Target, a bacterial DUF86 domain-containing protein: MSEERILLDYLNDIFESITDIREFISGISREDFFRDKKTIKAVVKSLEVIGEAAGKIPHDVREIYSEIPWQDTIAMRNRLTHEYFGVDLDIIWQTIEEDLPPLEKTVKRMIEEKA

Starting nanobody, numbered sequentially along the chain: QVQLQESGGGLVQPGGSLRLSCTASESILKLYEVGWYRQISGKERELVARIIIRDGRTDYSDSVKGRFTITRDNTKNTVYLQMNSLKRGDTAVYYCNAARVGFLEVRDIWGQGTQVTVSS

Co-folded model of the target and the binder:
């Protein structure tokens, strides 16, 4: 089905973006990250992709996989693109360490169940 | 869902001391900051003291500097407010507040408050 293929594309965008972030920060400390402007920009872009792709997941699918905090995930894009407020690097690092692993786990299961 | 439980409030004479405790239902190492706010009757809730969990940095309002000390015990998931040299103007409901970060959003979690009354 075209709709299921489109859904899988968005789920893969999320999963691949999380994997990219893990690779970008592989082997570096929080302190190293704060000093690495190139890596910060790559991480921020990947977080934006996650939020955007999450926003394209159909509402009925979101209701089935409610362990994902969909509204918070989707809102990440807006938080990153609003230069008026800025985003603290500590908050980005904590999001990477605490929020992305459980998101990755559920998204991987969603891909496996829809494939 | 983190829940906060305050304790240690009560009645004390001017010049006395109290220690407030705020215990979190989960590890405080997952929180961004923990702080104490107070609401003096007829006024807006105001910051008293806060601690940034990851680095231990503290901030105090000018009205309590030198008299109040915020500390933490990570193993008990507890933040303390030691209140010395208490004044009648410190009479208030004291609230524990924590800021939790999730998916770049900062969310406040509030305790139910504990009354501190300084009266002779």
């Amino acid at each position: 089905m075209s709709e299921e293929r489109i859904l899988l594309d968005y789920l893969n965008d999320i999963f691949e973006s999380i994997t990219d972030i893990r690779e970008f920060i592989s082997g570096i400390s929080r302190e190293d990250f704060f000093r690495d402007k190139k890596t910060i920009k790559a991480v921020v872009k990947s977080l934006e992709v996650i939020g955007e792709a999450a926003g394209k997941i159909p509402h009925d699918v979101r209701e089935i996989y409610s362990e994902i905090p969909w509204q918070d995930t989707i809102a990440m894009r807006n938080r990153l693109t609003h230069e008026y407020f800025g985003v603290d690097l500590d908050i980005i690092w904590q999001t990477i360490e605490e929020d992305l692993p459980p998101l990755e786990k559920t998204v991987k299961r969603m891909i496996e169940e829809k494939a | 869902q983190v829940q906060l439980q305050e304790s240690g409030g009560g009645l004390v004479q001017p010049g006395g001391s109290l220690r407030l405790s705020c215990t979190a239902s989960e590890s405080i190492l997952k929180l961004y900051e923990v702080g104490w706010y107070r609401q003096i009757s007829g006024k807006e809730r105001e910051l008293v003291a806060r601690i940034i969990i990851r680095d231990g940095r503290t901030d105090y309002s000018d009205s309590v500097k030198g008299r109040f000390t915020i500390t933490r015990d990570n193993t008990k998931n507890t933040v303390y407010l030691q209140m010395n040299s208490l004044k009648r103007g410190d009479t208030a409901v004291y609230y524990c507040n924590a800021a939790r970060v999730g998916f770049l959003e900062v969310r406040d979690i509030w305790g139910q408050g504990t009354q501190v009354t300084v009266s002779s």

All structures and binding effects described here were computed and would need confirmation by experiment.

## Step 1

G102A+L104F altered the binder's CDR3. Gly102 had grazed target Asp99, while Leu104 had nestled among target Met76, Leu80, Ile91, Ile92 and Thr95, with a backbone hydrogen bond to Thr95. The predicted effect was negative. The variant could not be placed reliably; phenylalanine may have crowded the leucine's site, but neither substitution was isolated.

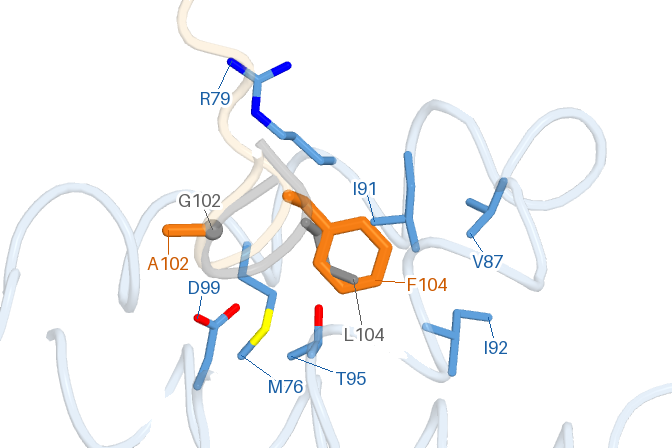
G102A+L104F near target Met76, Ile91, Thr95 and Asp99, with old side chains gray, new ones orange and target residues blue. Throughout, dashed lines are the polar contacts of just the one model drawn; the text counts only contacts that most of the models share.

## Step 2

Y32F+R54A changed CDR1 Tyr32, which had brushed target Asp88, Asp90, Ile91 and Gln94, and CDR2 Arg54, which had formed a salt bridge with target Glu97 near the like-charged target Arg30. Predicted affinity was lower. No dependable binding mode emerged, possibly because alanine could not keep the salt bridge.

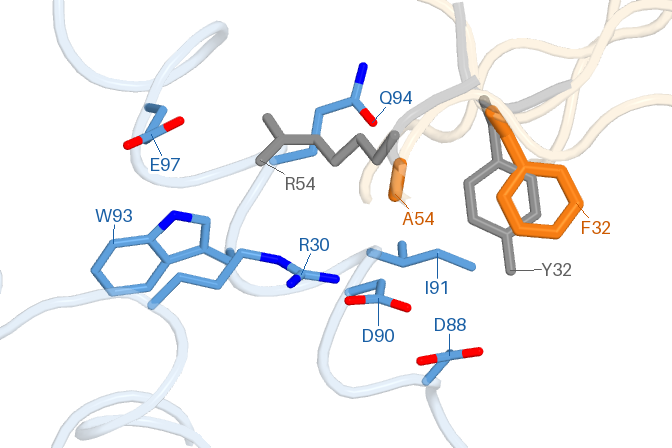
Y32F+R54A overlaid on the earlier pose, with target Arg30, Ile91, Gln94 and Glu97.

## Step 3

G102P replaced the glycine that had skimmed target Asp99. The modelled interaction got weaker, and the variant's position was uncertain. Proline restricts the backbone and may have distorted CDR3.

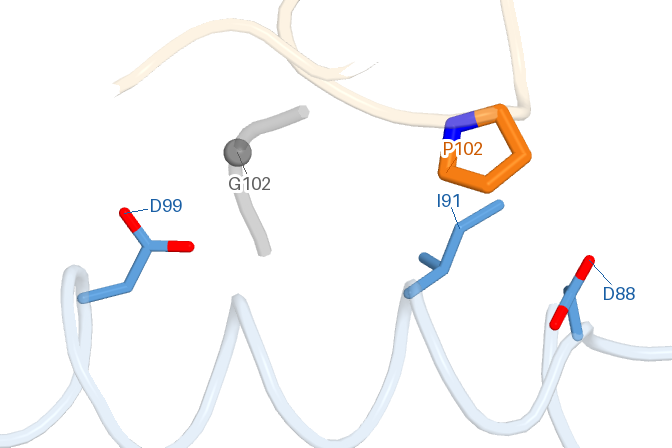
G102P overlaid on the earlier pose, with target Asp88, Ile91 and Asp99.

## Step 4

F103L replaced the CDR3 ring that had lain against target Pro69, Asp72, Thr73, Met76, Asp99 and Leu103, with a backbone hydrogen bond to Asp99. Predicted affinity was lower than the incumbent's. No credible arrangement was found, suggesting that the smaller leucine could not cover this broad, mostly helical patch.

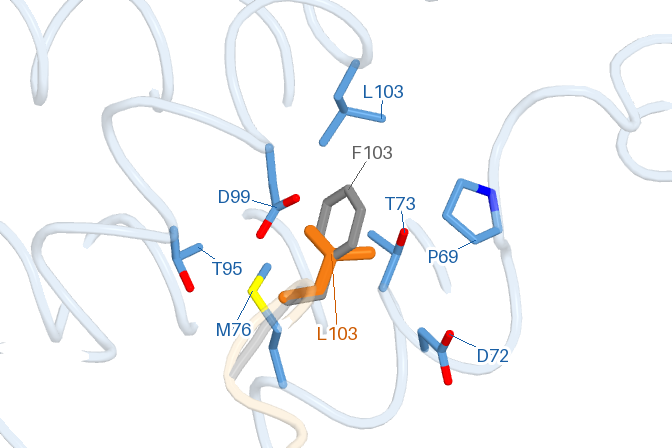
F103L with target Pro69, Asp72, Thr73, Met76, Asp99 and Leu103.

## Step 5

G102V put a branched side chain where glycine had made only glancing contact with target Asp99. The predicted effect was strongly positive, and the variant became the incumbent. Val102 rested against target Asp72, while binder Tyr32 settled onto target Ile91 and binder Arg54 onto target Glu97. Valine probably added contact surface and steadied the loop without proline's backbone constraint.

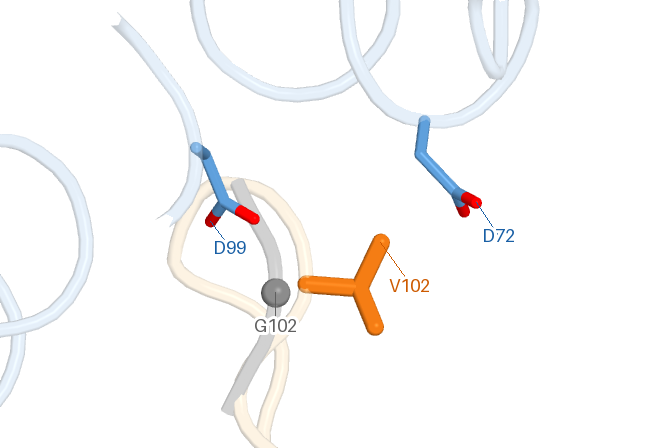
G102V with target Asp72 and Asp99.

## Step 6

V34M+I52K changed a CDR1 and a CDR2 residue, neither of which had touched the target consistently. The modelled interaction got stronger, and both were carried forward. Met34 still made no lasting contact, and Lys52 just reached target Asp90. Binder Lys30 gained a backbone hydrogen bond to target Gln94, while binder Asp55 came near the like-charged Asp90. Lysine plausibly suited this acidic patch, though either substitution could have been responsible.

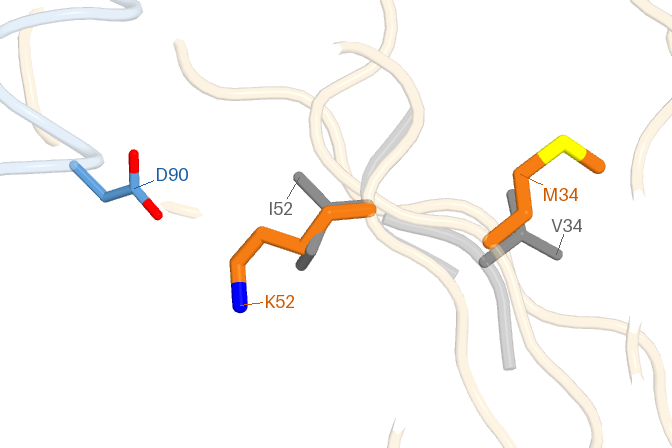
V34M+I52K with target Asp90.

## Step 7

Y32T shortened the binder side chain that now leaned on target Asp90, Ile91 and Gln94. The predicted effect was negative. Thr32 only grazed Gln94, and the binder lost both Lys30's hydrogen bond to that residue and Asp55's salt bridge with target Arg30. The ring had apparently helped seat neighbouring residues as well as covering the helix.

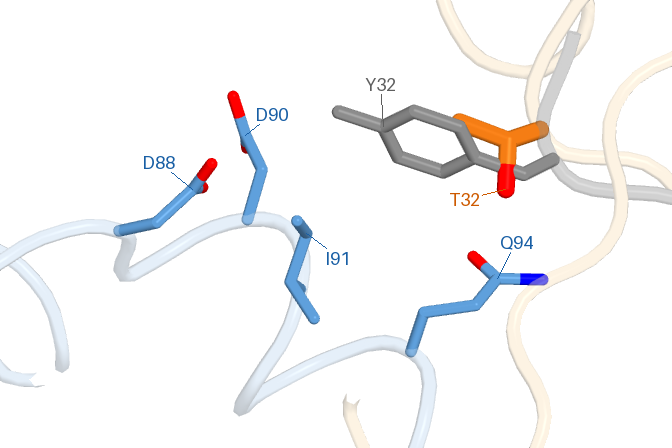
Y32T with target Asp88, Asp90, Ile91 and Gln94.

## Step 8

K52L+L104N removed the lysine at the edge of target Asp90 and the leucine lodged among target Met76, Leu80, Ile91, Ile92 and Thr95. Predicted affinity was far lower. The complex had no trustworthy geometry. A polar amide in that largely nonpolar site was the likelier cause, although the lost charge may have contributed.

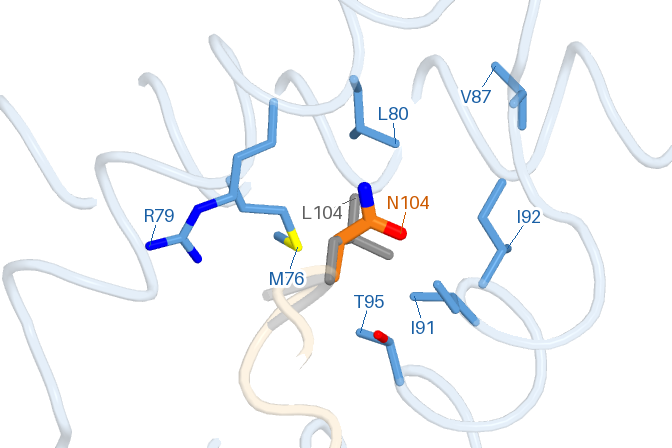
L104N with target Met76, Leu80, Ile91, Ile92 and Thr95.

## Step 9

K30R exchanged basic residues in CDR1, where lysine had made a backbone hydrogen bond to target Gln94 and lain against target Glu98. Predicted affinity was essentially unchanged, and the incumbent stayed. Arginine kept the hydrogen bond but not the Glu98 contact, suggesting that this side-chain contact mattered little.

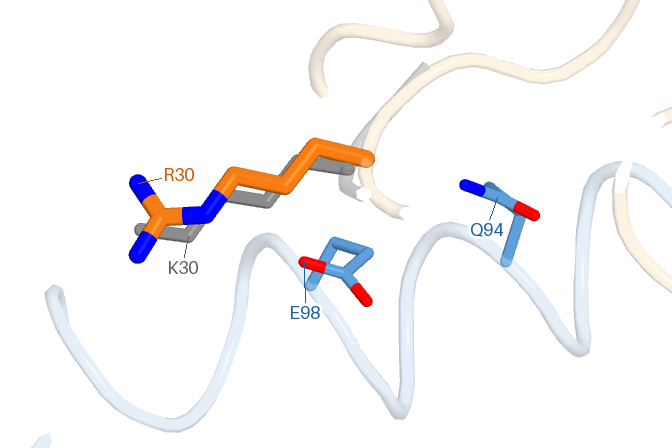
K30R with target Gln94 and Glu98.

## Step 10

Y32H+L104Q replaced the tyrosine covering target Asp90, Ile91 and Gln94 and the leucine in the site around target Met76 and Ile92. The modelled interaction got much weaker, leaving the binder's placement unresolved. Both substitutions made contacting side chains more polar, and burying glutamine was probably especially costly.

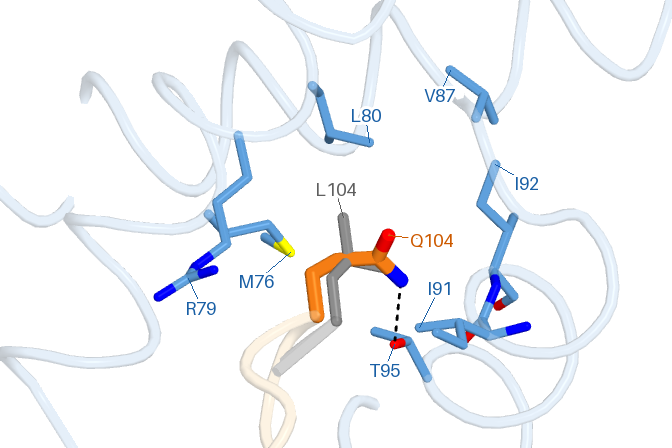
L104Q with target Met76, Leu80, Ile91, Ile92 and Thr95.

## Step 11

L104R changed only the leucine that had contacted target Met76, Leu80, Ile91, Ile92 and Thr95. The predicted effect was strongly negative. No reliable complex was obtained, presumably because a long, charged side chain fitted poorly among nonpolar residues and near target Arg79.

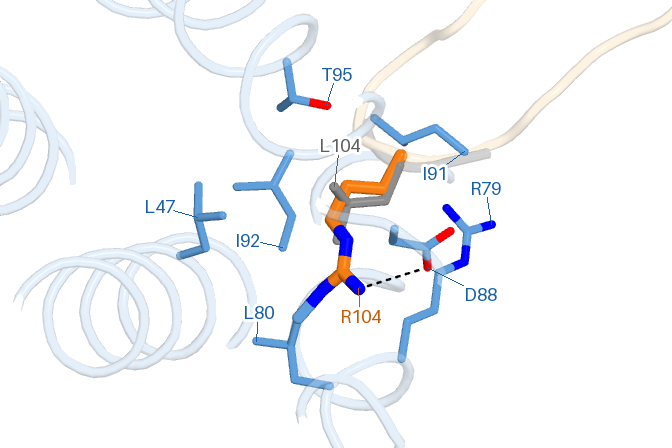
L104R with target Arg79, Leu80, Ile91, Ile92 and Thr95.

## Step 12

V102I+F103L enlarged the valine resting on target Asp72 and replaced the ring spanning target Pro69, Met76, Leu103 and their neighbours. Predicted affinity was much lower, with no well-defined binding mode. F103L had already been unfavourable alone, so the result said little about isoleucine at binder position 102.

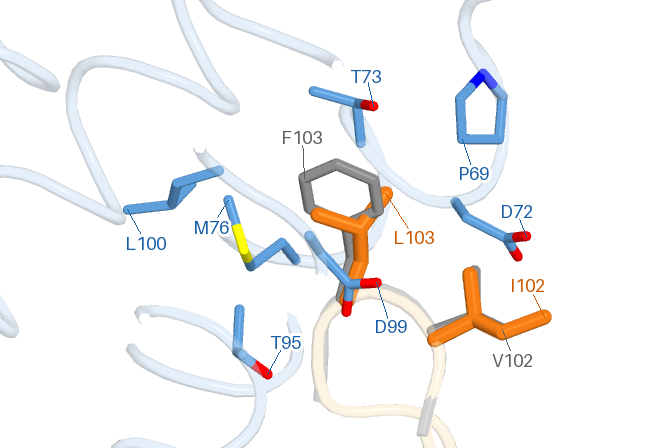
V102I+F103L with target Pro69, Asp72, Thr73, Met76 and Asp99.

## Step 13

L29N+Y32F changed CDR1 Leu29, which had made no persistent target contact, and Tyr32, which had covered target Asp90, Ile91 and Gln94. Predicted affinity was higher, making this the incumbent. Asn29 also lacked stable contact, Phe32 retained the tyrosine's partners, and binder Lys52 now pressed against target Asp90. The hydroxyl appeared dispensable, which pointed to R54A as the likelier problem in step 2. The contacts did not reveal which substitution produced the gain.

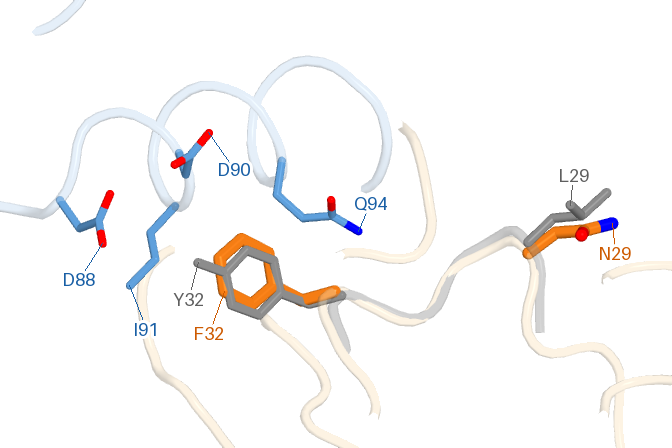
L29N+Y32F with target Asp88, Asp90, Ile91 and Gln94.

## Step 14

R57S+L104I altered CDR2 Arg57, which had formed a salt bridge with target Asp90 while lying against the like-charged target Arg30, and Leu104 in its nonpolar site. The modelled interaction got weaker. Ser57 lost contact, and binder Lys52 switched from packing against Asp90 to a salt bridge with it. Ile104 kept the leucine's contacts and also reached target Arg79 and Val87. Losing the arginine was thus a plausible cause, though isoleucine's different shape could not be excluded.

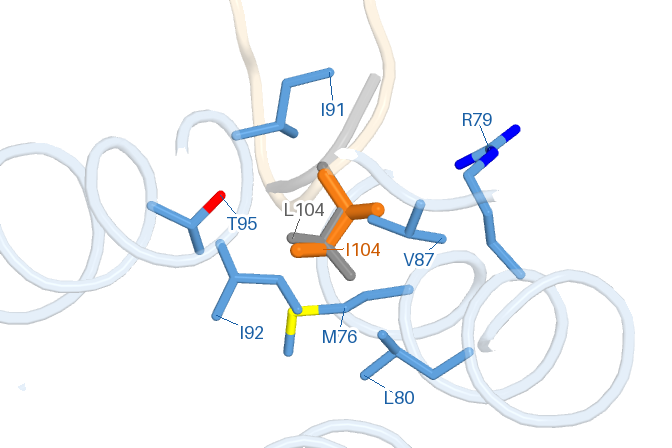
L104I with target Met76, Arg79, Leu80, Val87, Ile91 and Ile92.

## Step 15

D55G+F103G removed the side chains of CDR2 Asp55, a salt-bridge partner of target Arg30, and Phe103, which had covered the patch around target Pro69 and Met76. The predicted effect was sharply negative. The binder could not be positioned with confidence, probably reflecting lost ring contacts, lost charge pairing and looser loops.

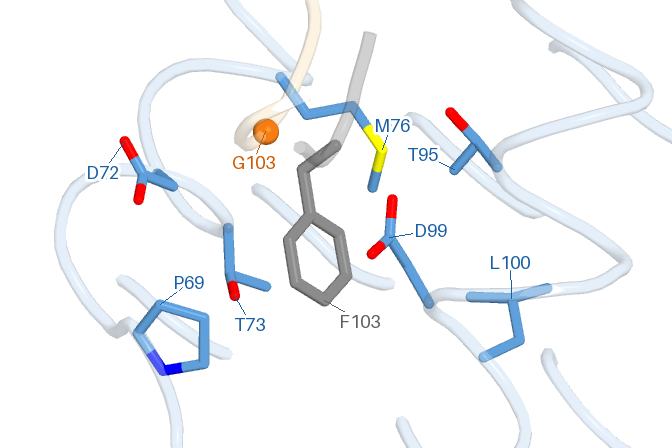
F103G overlaid on the earlier pose, with target Pro69, Asp72, Thr73, Met76 and Asp99.

## Step 16

F32H substituted a smaller, polar ring for the phenylalanine against target Asp90, Ile91 and Gln94. Predicted affinity was lower. His32 still touched Asp90 and hydrogen-bonded to Gln94, and binder Lys52 gained salt bridges with target Asp88 and Asp90, but the Ile91 contact disappeared. As with threonine, losing cover over Ile91 seemed costly, and the added polar contacts did not compensate.

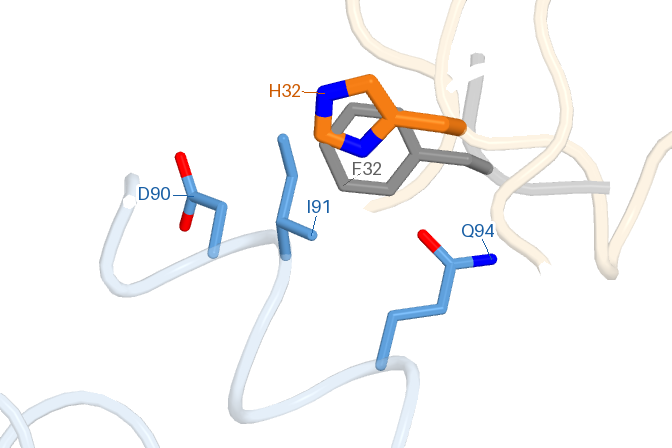
F32H with target Asp90, Ile91 and Gln94.

## Step 17

D55W+F103N replaced the aspartate paired with target Arg30 and the ring lying across target Pro69, Met76 and Leu103. The modelled interaction got far weaker. No convincing placement remained, probably because tryptophan could not form the salt bridge and asparagine offered little nonpolar surface.

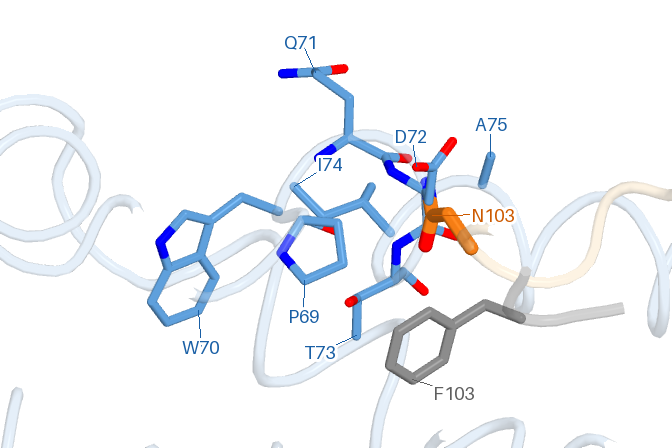
F103N overlaid on the earlier pose, with target Pro69, Asp72 and Thr73.

## Step 18

D55E+L104D lengthened the acidic partner of target Arg30 and replaced the leucine held among target Met76, Leu80, Ile91 and Ile92. Predicted affinity was far lower, and the binding geometry was uncertain. Because glutamate preserved the charge at binder position 55, a carboxylate in the leucine's site was the more probable cause.

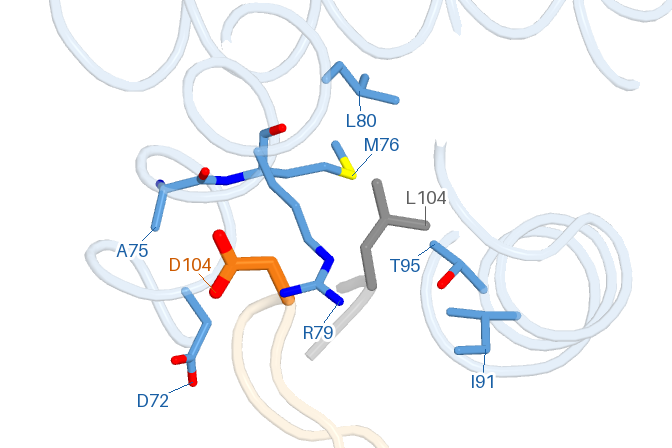
L104D overlaid on the earlier pose, with target Met76, Arg79, Leu80, Ile91 and Thr95.

## Final design

The best design, from step 13, carried L29N+Y32F+V34M+I52K+G102V. Its predicted affinity was far higher than that of the start, and its interface was modelled with confidence.

Final sequence: QVQLQESGGGLVQPGGSLRLSCTASESINKLFEMGWYRQISGKERELVARIKIRDGRTDYSDSVKGRFTITRDNTKNTVYLQMNSLKRGDTAVYYCNAARVVFLEVRDIWGQGTQVTVSS

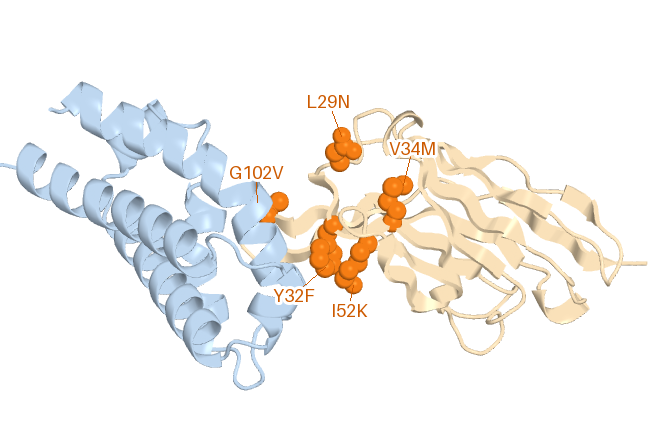
The whole final complex, with the target pale blue, the binder pale orange and side chains differing from the start as orange spheres.

The predictions favoured a nonpolar CDR3 core laid across the target's helices: Phe103 over the patch formed by target Pro69, Thr73, Met76 and Leu103, and Leu104 among target Met76, Leu80, Ile91 and Ile92, with backbone hydrogen bonds to target Asp99 and Thr95, respectively. Valine at binder position 102, against target Asp72, gave the clearest single gain. Binder position 32 was best served by phenylalanine or tyrosine covering target Ile91, while position 30 accepted lysine or arginine.

Around this core, the favoured design matched the target's charges through CDR2, with Lys52 and Arg57 at target Asp90, Arg54 at target Glu97 and Glu98, and Asp55 at target Arg30, although none of these was tested alone. The predictions argued against proline at binder position 102, smaller residues at 103, polar or charged residues at 104, and trading nonpolar contact at 32 for polar bonds.